# Side-chain swaps in a minibinder against a Bradyrhizobium DnaA domain protein

The target was the chromosomal replication initiator DnaA C-terminal domain-containing protein from Bradyrhizobium.

Target sequence: MSGTIEAPGGRLGSIISELAQWASPDLINLSHAIIEMVERRGSAKQPSLKQIKEAVAAVAGVSVEDLSSERRDRDVKRPRKVAMALCKHMTLAGYRRIGKAFERDLTAAQRACRQLEPLIAFAGKTMSPDAAIGDWARLMLANYEHIVGAD

Starting binder sequence: MSFFEEFYEKYKEEFKPLIEKHPDYFKKLEKLAKKFKEADDEEGLEELAINFLVKYILYERENQ

Predicted structure:
Amino acid sequence: MSGTIEAPGGRLGSIISELAQWASPDLINLSHAIIEMVERRGSAKQPSLKQIKEAVAAVAGVSVEDLSSERRDRDVKRPRKVAMALCKHMTLAGYRRIGKAFERDLTAAQRACRQLEPLIAFAGKTMSPDAAIGDWARLMLANYEHIVGAD
Amino acid sequence: MSFFEEFYEKYKEEFKPLIEKHPDYFKKLEKLAKKFKEADDEEGLEELAINFLVKYILYERENQ
């Protein structure tokens, strides 16, 4: 299927082998979907995941490194989950990319984002369209226990 | 090294005819790759690499 490109080992080889089995119309549709997604993701109007991590760390009084660490105490765990939820709300990033930004897998990111959906909904009713990331983070942290519950 | 960079270095000679056929399209993709690299967006870079592979497979099928 691939002309001069042979299927190497590892992750790249697995992807090449899978795509080589797809019919051309399906490959065309996949290419269109990928381009639309990455163009939206590359838009300068949404914040980066790094910007969200930095803003939440600043509001919470923790380091950016703490948000990616294995610390699980309340002072770090709640800001980490708030930051993940804001990444999901404010960007087009999927759960795998969000997880990677916090040194977590896809499943962990998904669970955190789903757990905080009510808190995002609450904050969204209050926040203006122009609200800064830090304003979202401050409100969400202040209402975390009431809306999400104790950890 | 990123997945996209490793991928590109390994296959750049194979991609050259495809890129030359559609230069404006691939200039746009290079700009997106640069943005994703600056943002440490490995998933975005991987998706761009997958799109390169898709286009290359289609190009090879068209030119066989």
């Amino acid at each position: 299927m691939s002309g001069t490109i042979e299927a190497p080992g590892g992750r790249l080889g697995s992807i090449i082998s899978e795509l080589a089995q797809w019919a051309s119309p399906d490959l065309i549709n996949l290419s269109h979907a990928i381009i639309e997604m990455v163009e939206r993701r590359g838009s300068a109007k949404q914040p980066s995941l790094k910007q969200i991590k930095e803003a939440v760390a600043a509001v919470a009084g923790v380091s950016v490194e703490d948000l990616s660490s294995e610390r699980r105490d309340r002072d770090v765990k709640r800001p980490r989950k708030v930051a993940m939820a804001l990444c999901k709300h404010m960007t087009l990033a999927g759960y795998r990319r969000i997880g990677k930004a916090f040194e977590r897998d896809l499943t962990a990111a998904q669970r955190a984002c789903r757990q905080l959906e009510p808190l995002i909904a609450f904050a969204g009713k209050t926040m203006s369209p122009d609200a800064a990331i830090g304003d979202w983070a401050r409100l969400m942290l202040a209402n975390y226990e009431h809306i999400v519950g104790a950890d | 090294m990123s997945f996209f960079e490793e991928f590109y270095e390994k296959y750049k000679e194979e991609f050259k005819p495809l890129i030359e056929k559609h230069p404006d399209y691939f200039k746009k993709l290079e700009k997106l790759a640069k943005k994703f690299k600056e943002a440490d967006d490995e998933e975005g870079l991987e998706e761009l690499a997958i799109n390169f592979l898709v286009k290359y497979i289609l190009y090879e099928r068209e030119n066989q």

Nothing was measured experimentally; all structures and effects on binding were predicted by computation.

## Asn51→Tyr and Val54→Leu

For the variant with Asn51→Tyr and Val54→Leu in binder helix 3, predicted affinity stayed about level with that of the parent, the best design so far. That parent, here the starting binder, could not be placed reliably on the target. In the variant, Tyr51 lay against target Ser31 and Ile35, and Leu54 against target Leu19, Leu30 and Ser31. This packing brought no clear benefit, and neither swap was kept.

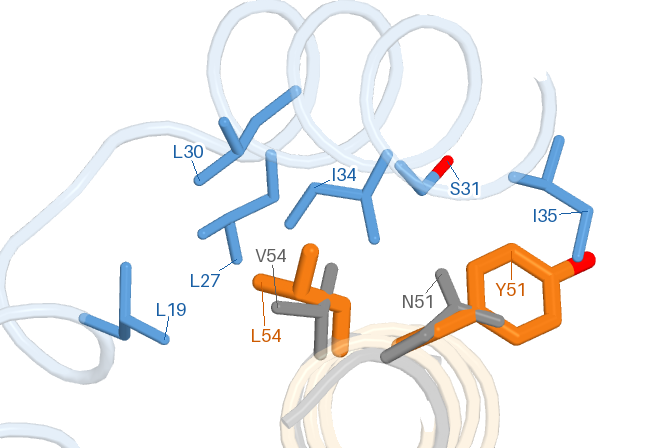
Val54→Leu and Asn51→Tyr, with old side chains gray, new ones orange, and target residues including Leu19, Leu30, Ser31 and Ile35 blue. Here and below, any dashes link polar atoms that lie close in one sampled model; the text goes by what most predictions agree on, which may be fewer bonds.

## Glu14→Ala, Asp41→Gln, Glu43→Gln and Ile57→Gln

Swapping in Ala14, Gln41, Gln43 and Gln57 gave a weaker predicted binder, and the parent stood. The swaps removed three negative charges and a hydrophobic side chain, but neither design had a dependable pose from which to explain the decline.

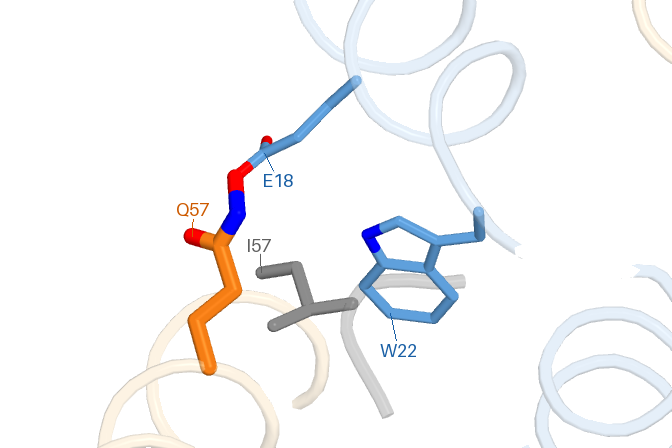
Ile57→Gln near target Glu18 and Trp22, with the old binder laid onto the new pose.

## Asp41→Ser and Glu47→Lys

Asp41→Ser and Glu47→Lys did essentially nothing to predicted binding and were dropped. Ser41, in a binder loop, only grazed target Leu92 and Gly94. Lys47, in helix 3, rested on target Val38, a nonpolar partner with nothing to offer the reversed charge.

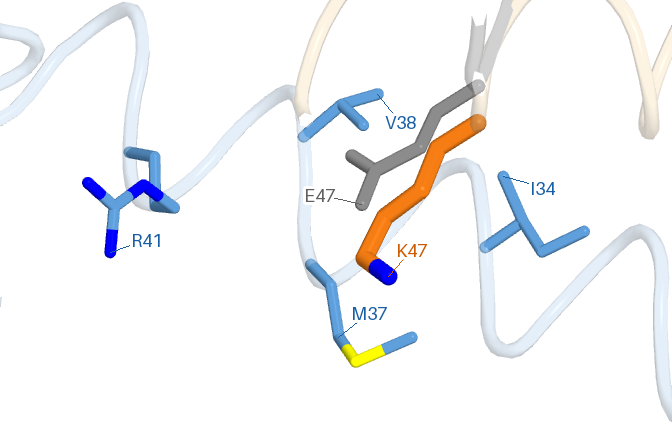
Glu47→Lys beside target Ile34, Met37, Val38 and Arg41.

## Glu46→Lys and Ile57→Lys

For the Glu46→Lys and Ile57→Lys variant, predicted affinity fell, so the parent was retained. Both swaps made binder helix 3 more positive. Placement on the target remained uncertain, leaving no contacts to account for the loss.

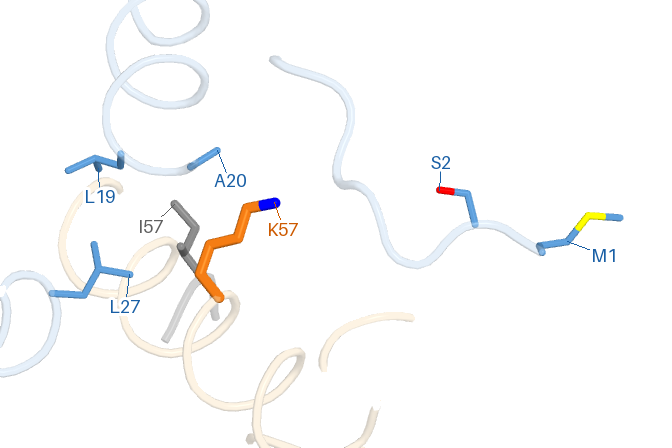
Ile57→Lys with target Met1, Leu19, Ala20 and Leu27.

## Lys28→Tyr and Glu47→Leu

Swapping in Tyr28 and Leu47 produced a far stronger predicted binder, which became the parent. Unlike the starting design, it had a defined pose. Tyr28, in helix 2, packed against target Glu39 and hydrogen-bonded to it, while Leu47, in helix 3, covered target Met37 and Val38. Leucine probably suited this nonpolar patch better than glutamate or lysine had, although its contribution could not be separated from the tyrosine's.

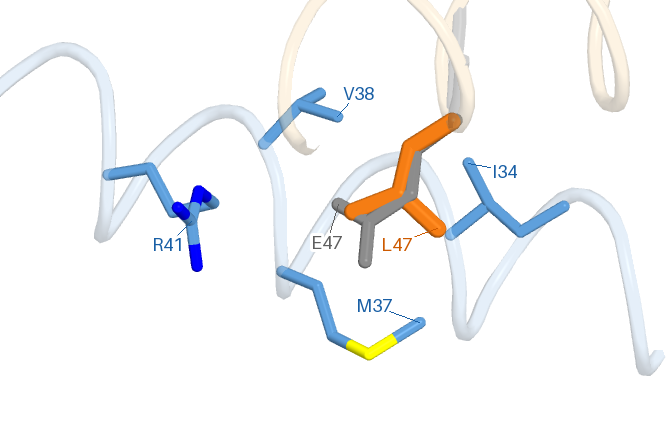
Glu47→Leu with target Ile34, Met37, Val38 and Arg41, the old binder superposed on the new pose.

## Phe7→Tyr, Glu43→Gln, Leu47→Ile and Leu58→Met

Together, Phe7→Tyr, Glu43→Gln, Leu47→Ile and Leu58→Met reduced predicted binding and were discarded. In helix 1, position 7 left target Leu12 for Glu6 and Pro8, hydrogen-bonding to the backbone of target Glu6. In helix 3, neutral Gln43 lost the salt bridge to target Arg41, Ile47 lost target Met37, and Met58 lost target Ser24. These losses may have outweighed the new contacts, though packing also changed elsewhere.

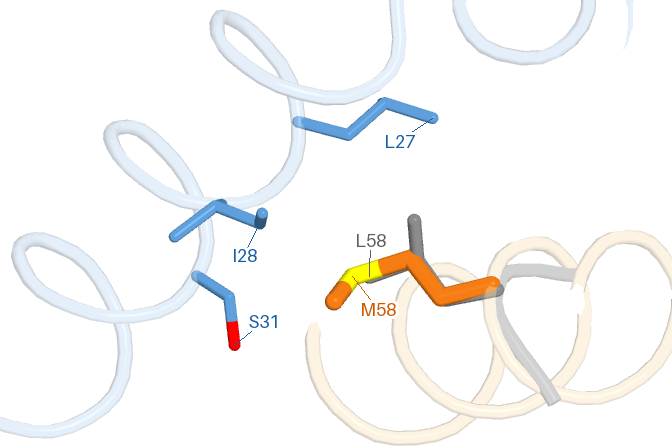
Leu58→Met with target Leu27, Ile28 and Ser31, the old binder superposed on the new pose.

## Leu32→Lys, Lys35→Ile and Ile57→Val

With Leu32→Lys, Lys35→Ile and Ile57→Val, predicted affinity stayed about level, and the parent remained. The pose shifted, and position 32 exchanged target Leu92 for Val38 and a salt bridge to Glu39. Binder Ile35 lost the lysine's hydrogen bond to the target Met90 backbone, while the smaller Val57 kept target Leu27 but not Met1 or Leu19. Gains and losses apparently cancelled.

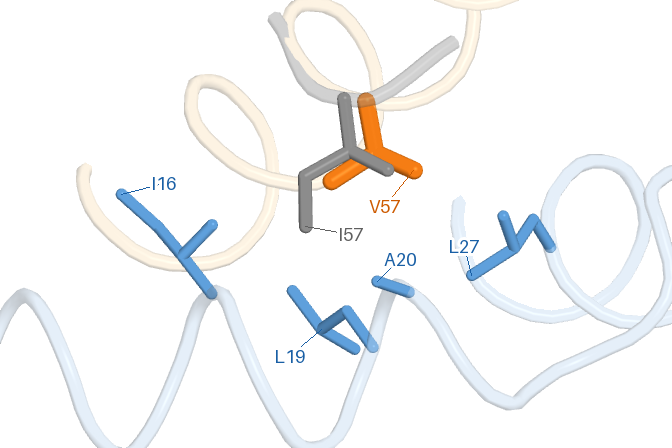
Ile57→Val with target Ile16, Leu19, Ala20 and Leu27, the old binder laid onto the new pose.

## Glu14→Ile, Leu32→Tyr and Leu53→Ile

Swapping in Ile14, Tyr32 and Ile53 made a stronger predicted binder, and all three were carried forward. Where Leu32 had touched target Leu92, Tyr32 spread across target Val38, Glu39 and Gly42. Nearby, binder Lys35 gained a hydrogen bond to the Gly42 backbone, although binder Asp41 lost a salt bridge to target Lys45.

Position 14 still met target Ile5, and position 53 kept target Ile16 while leaving Met1 and Leu19. The broad ring of Tyr32 was thus a plausible source of the gain, but no variant isolated it.

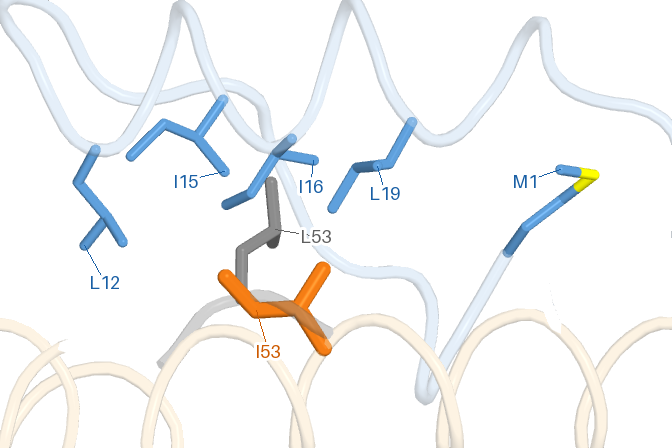
Leu53→Ile among target Met1, Leu12, Ile15, Ile16 and Leu19.

## Phe3→Leu and Tyr59→Phe

Phe3→Leu and Tyr59→Phe had essentially no effect on modelled binding, and the parent was unchanged. The smaller Leu3, in helix 1, held on to target Leu12 but not Ile15. Binder position 59 made no lasting target contact with or without its hydroxyl.

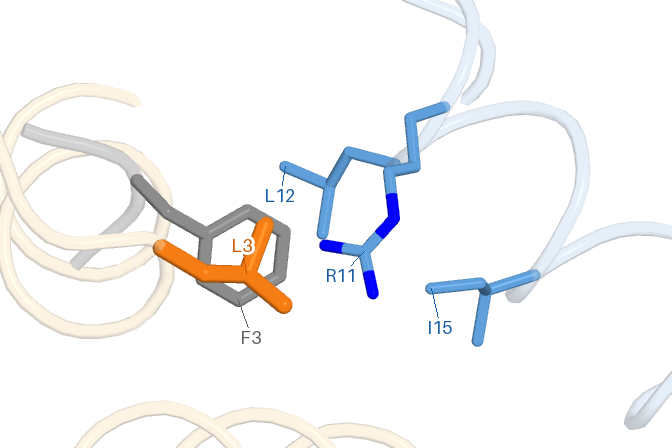
Phe3→Leu beside target Arg11, Leu12 and Ile15.

## Tyr28→Asn, Leu48→Arg, Val54→Ile and Tyr56→Trp

For the Tyr28→Asn, Leu48→Arg, Val54→Ile and Tyr56→Trp variant, predicted affinity fell, and it was set aside. The shorter Asn28 lost the hydrogen bond to target Glu39, and charged Arg48 only brushed target Val38, where leucine had packed. Ile54 added a contact with target Ser31, and position 56 stayed on target Ile5. Poorer coverage of target Val38 and Glu39 seemed the likeliest cause.

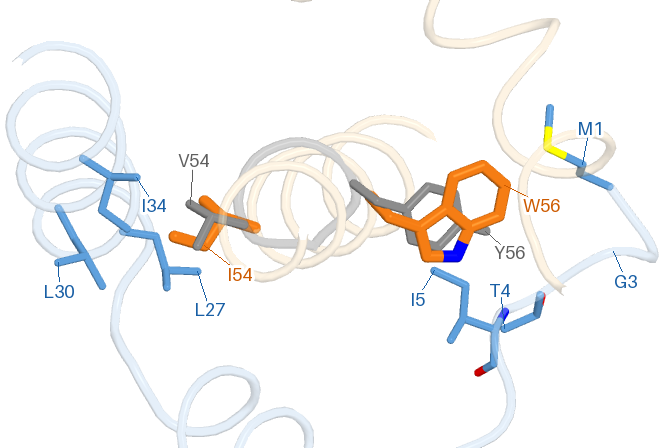
Val54→Ile and Tyr56→Trp with target residues including Ile5, Leu27, Leu30 and Ile34.

## Tyr32→His, Asp41→Tyr and Leu48→Tyr

Swapping in His32, Tyr41 and Tyr48 left a far weaker predicted binder, which was not kept. His32 maintained none of the tyrosine's contacts with target Val38, Glu39 and Gly42. Tyr41 still met target Leu92 but could not replace the salt bridge to target Arg41, and Tyr48 scarcely reached target Val38. All three swaps loosened the same region, which may explain the size of the drop.

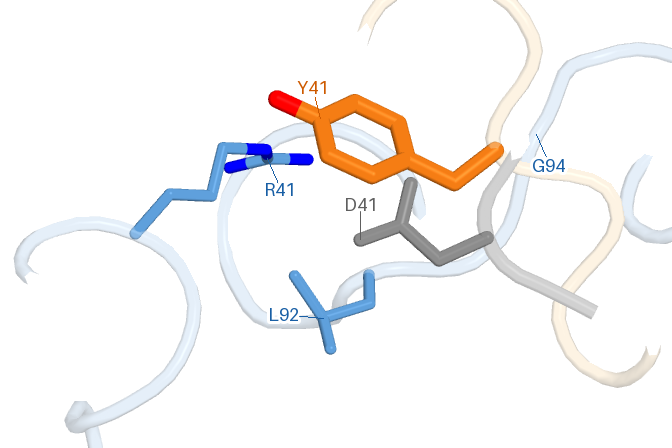
Asp41→Tyr near target Arg41, Leu92 and Gly94.

## Lys10→Ile and Lys35→Ser

Lys10→Ile and Lys35→Ser did essentially nothing to predicted binding and were not adopted. Ile10 settled against target Pro8, which the lysine had only skimmed, whereas short Ser35 lost the hydrogen bond to target Gly42. Binder Ala39 gained packing with target Leu92 and a backbone hydrogen bond with target Gly94, perhaps compensating.

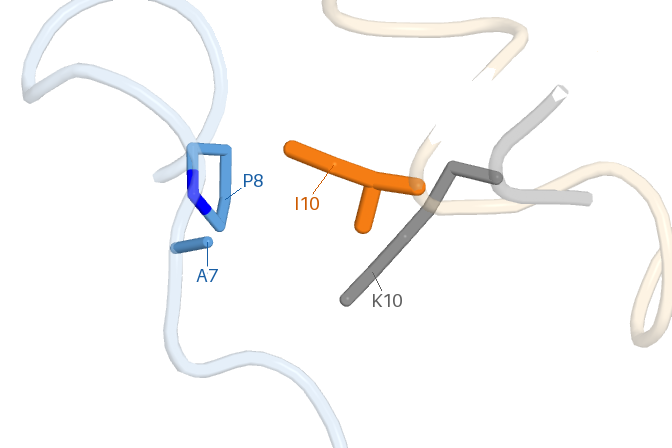
Lys10→Ile beside target Ala7 and Pro8.

## Leu47→Gln, Glu60→Gly and Arg61→Tyr

With Leu47→Gln, Glu60→Gly and Arg61→Tyr, predicted affinity fell sharply, and the parent stood. The variant could no longer be placed reliably. In the parent, Leu47 had covered target Ile34, Met37 and Val38, and Arg61 had hydrogen-bonded to target Ser24 and the backbones of Ala20 and Trp22. Helix 3 had therefore probably lost anchors near both ends. Binder Glu60 had hardly touched the target, but glycine may have destabilized the helix.

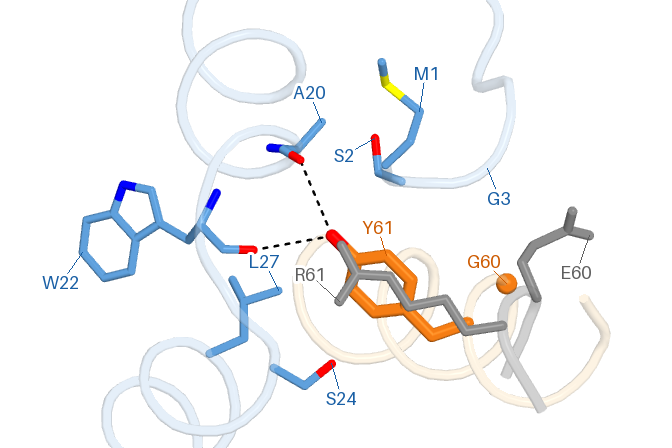
Arg61→Tyr and Glu60→Gly with target residues including Ala20, Trp22, Ser24 and Leu27.

## Asp41→Ser, Asn51→Met and Tyr56→Phe

Swapping in Ser41, Met51 and Phe56 gave a far weaker predicted binder, and none was retained. Much of their packing survived, but Met51 lacked the asparagine's hydrogen bond to target Ser31, and target Arg41 lost its salt bridges to binder positions 41 and 43. These polar losses were the probable cause. Asp41→Ser had earlier been part of a neutral variant, but that parent had no settled interface to disrupt.

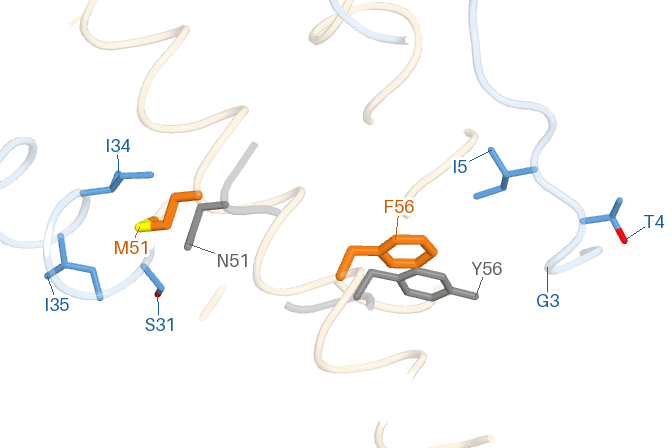
Asn51→Met and Tyr56→Phe with target residues including Ile5, Ser31, Ile34 and Ile35.

## Phe3→Leu, Lys10→Ser, Ala49→Val and Tyr59→Phe

Combining Phe3→Leu, Lys10→Ser, Ala49→Val and Tyr59→Phe improved predicted binding, and this variant became the parent. Leu3 reached target Arg11 as well as Leu12 and Ile15. The unchanged binder Glu6 gained hydrogen bonds to the backbones of target Arg11 and Leu12, although binder Phe7, Tyr28 and Leu29 lost some packing.

The swaps at positions 3 and 59 had been neutral as a pair, so the gain appeared to need Ser10, Val49 or both. Each only grazed target Leu12, suggesting an indirect effect on how helix 1 sat.

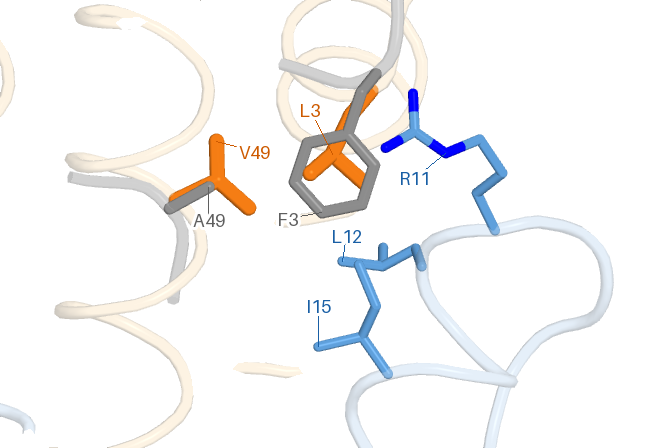
Phe3→Leu and Ala49→Val around target Arg11, Leu12 and Ile15.

## Ile14→Leu, Ile50→Leu and Tyr56→Phe

For the Ile14→Leu, Ile50→Leu and Tyr56→Phe variant, predicted affinity fell, and the parent was kept. Position 14 moved from target Pro8 to Ile5, which binder Phe56 also contacted, and position 50 stayed on target Ile34. These local contacts did not explain the decline. Farther away, binder Tyr28 lost its hold on target Val38 and Glu39, a possible cost of altered side-chain shapes.

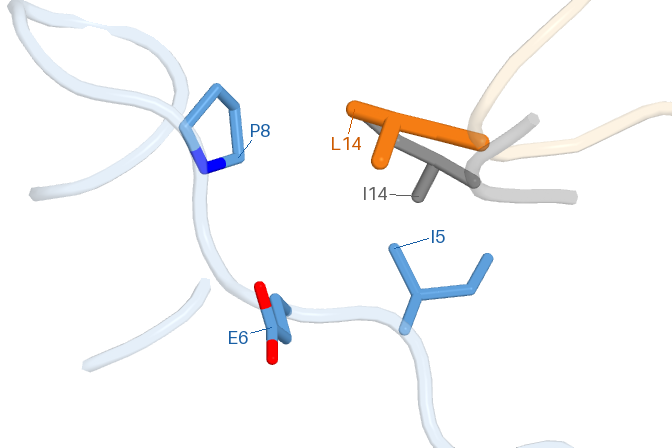
Ile14→Leu with target Ile5, Glu6 and Pro8, the old binder superposed on the new pose.

## Tyr32→Ile, Lys35→Thr and Ile57→Val

Swapping in Ile32, Thr35 and Val57 left a far weaker predicted binder, which was discarded. Ile32 touched target Val38 and Leu92 but no longer Glu39 or Gly42. Thr35 hydrogen-bonded to target Gln46 instead of the Gly42 backbone, and Val57 lost target Leu19. Binder Leu47 also came away from target Ile34 and Met37. Earlier variants had tolerated Val57 and the loss of Lys35, pointing tentatively to removal of the Tyr32 ring.

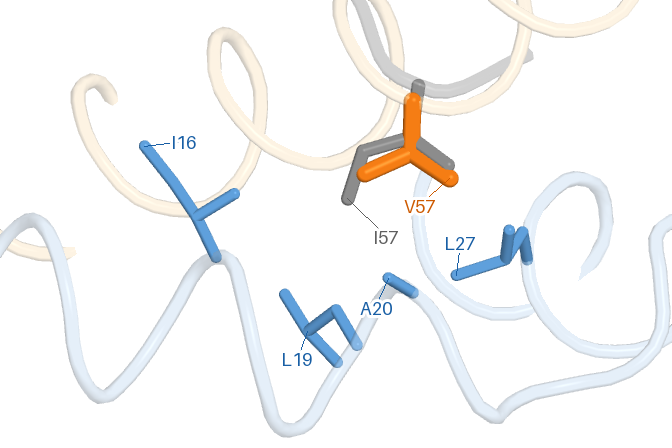
Ile57→Val with target Ile16, Leu19, Ala20 and Leu27, the old binder laid onto the new pose.

## The final design and what the predictions favored

The best design carried Phe3→Leu, Lys10→Ser, Glu14→Ile, Lys28→Tyr, Leu32→Tyr, Glu47→Leu, Ala49→Val, Leu53→Ile and Tyr59→Phe. It was predicted to bind far better than the starting design, through a confidently modelled interface.

Final binder sequence: MSLFEEFYESYKEIFKPLIEKHPDYFKYLEKYAKKFKEADDEEGLELLVINFIVKYILFERENQ

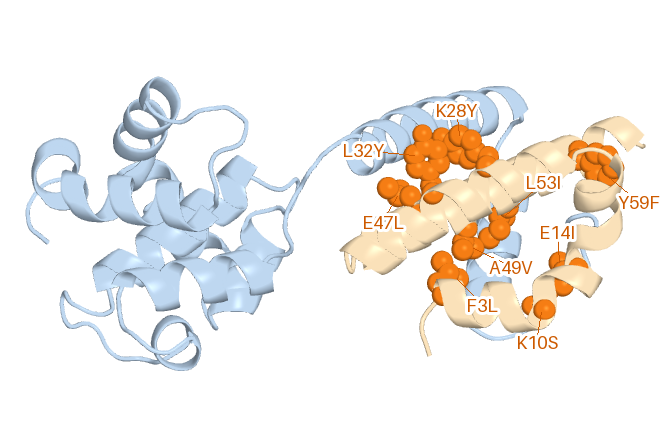
The final complex, with the target pale blue, the binder pale orange and side chains that differ from the start as orange spheres.

The predictions favored an aliphatic face on binder helix 3. Leu47, Leu48 and Ile50 covered target Ile34, Met37 and Val38, while binder Ile53, Val54, Ile57 and Leu58 followed the nonpolar surface from target Leu12 to Leu30. On helix 2, the better designs placed tyrosines at positions 28 and 32, against target Val38 and Glu39. On helix 1, Leu3 and Glu6 met target Arg11 and Leu12, and Ile14 met target Pro8.

Around this packing, the predictions favored matched polar groups: binder Asp41 and Glu43 for target Arg41, binder Asn51 for target Ser31, and binder Arg61 for target Ser24 and the nearby backbone. Binder Glu46 also paired with target Arg11.

The changes to avoid, on these predictions, were polar or charged residues at binder positions 47 and 48, smaller replacements for the helix 2 tyrosines, neutralized acids at 41 and 43, and loss of the hydrogen bonds from 51 and 61. Because swaps always came in groups, each positional preference remained an inference.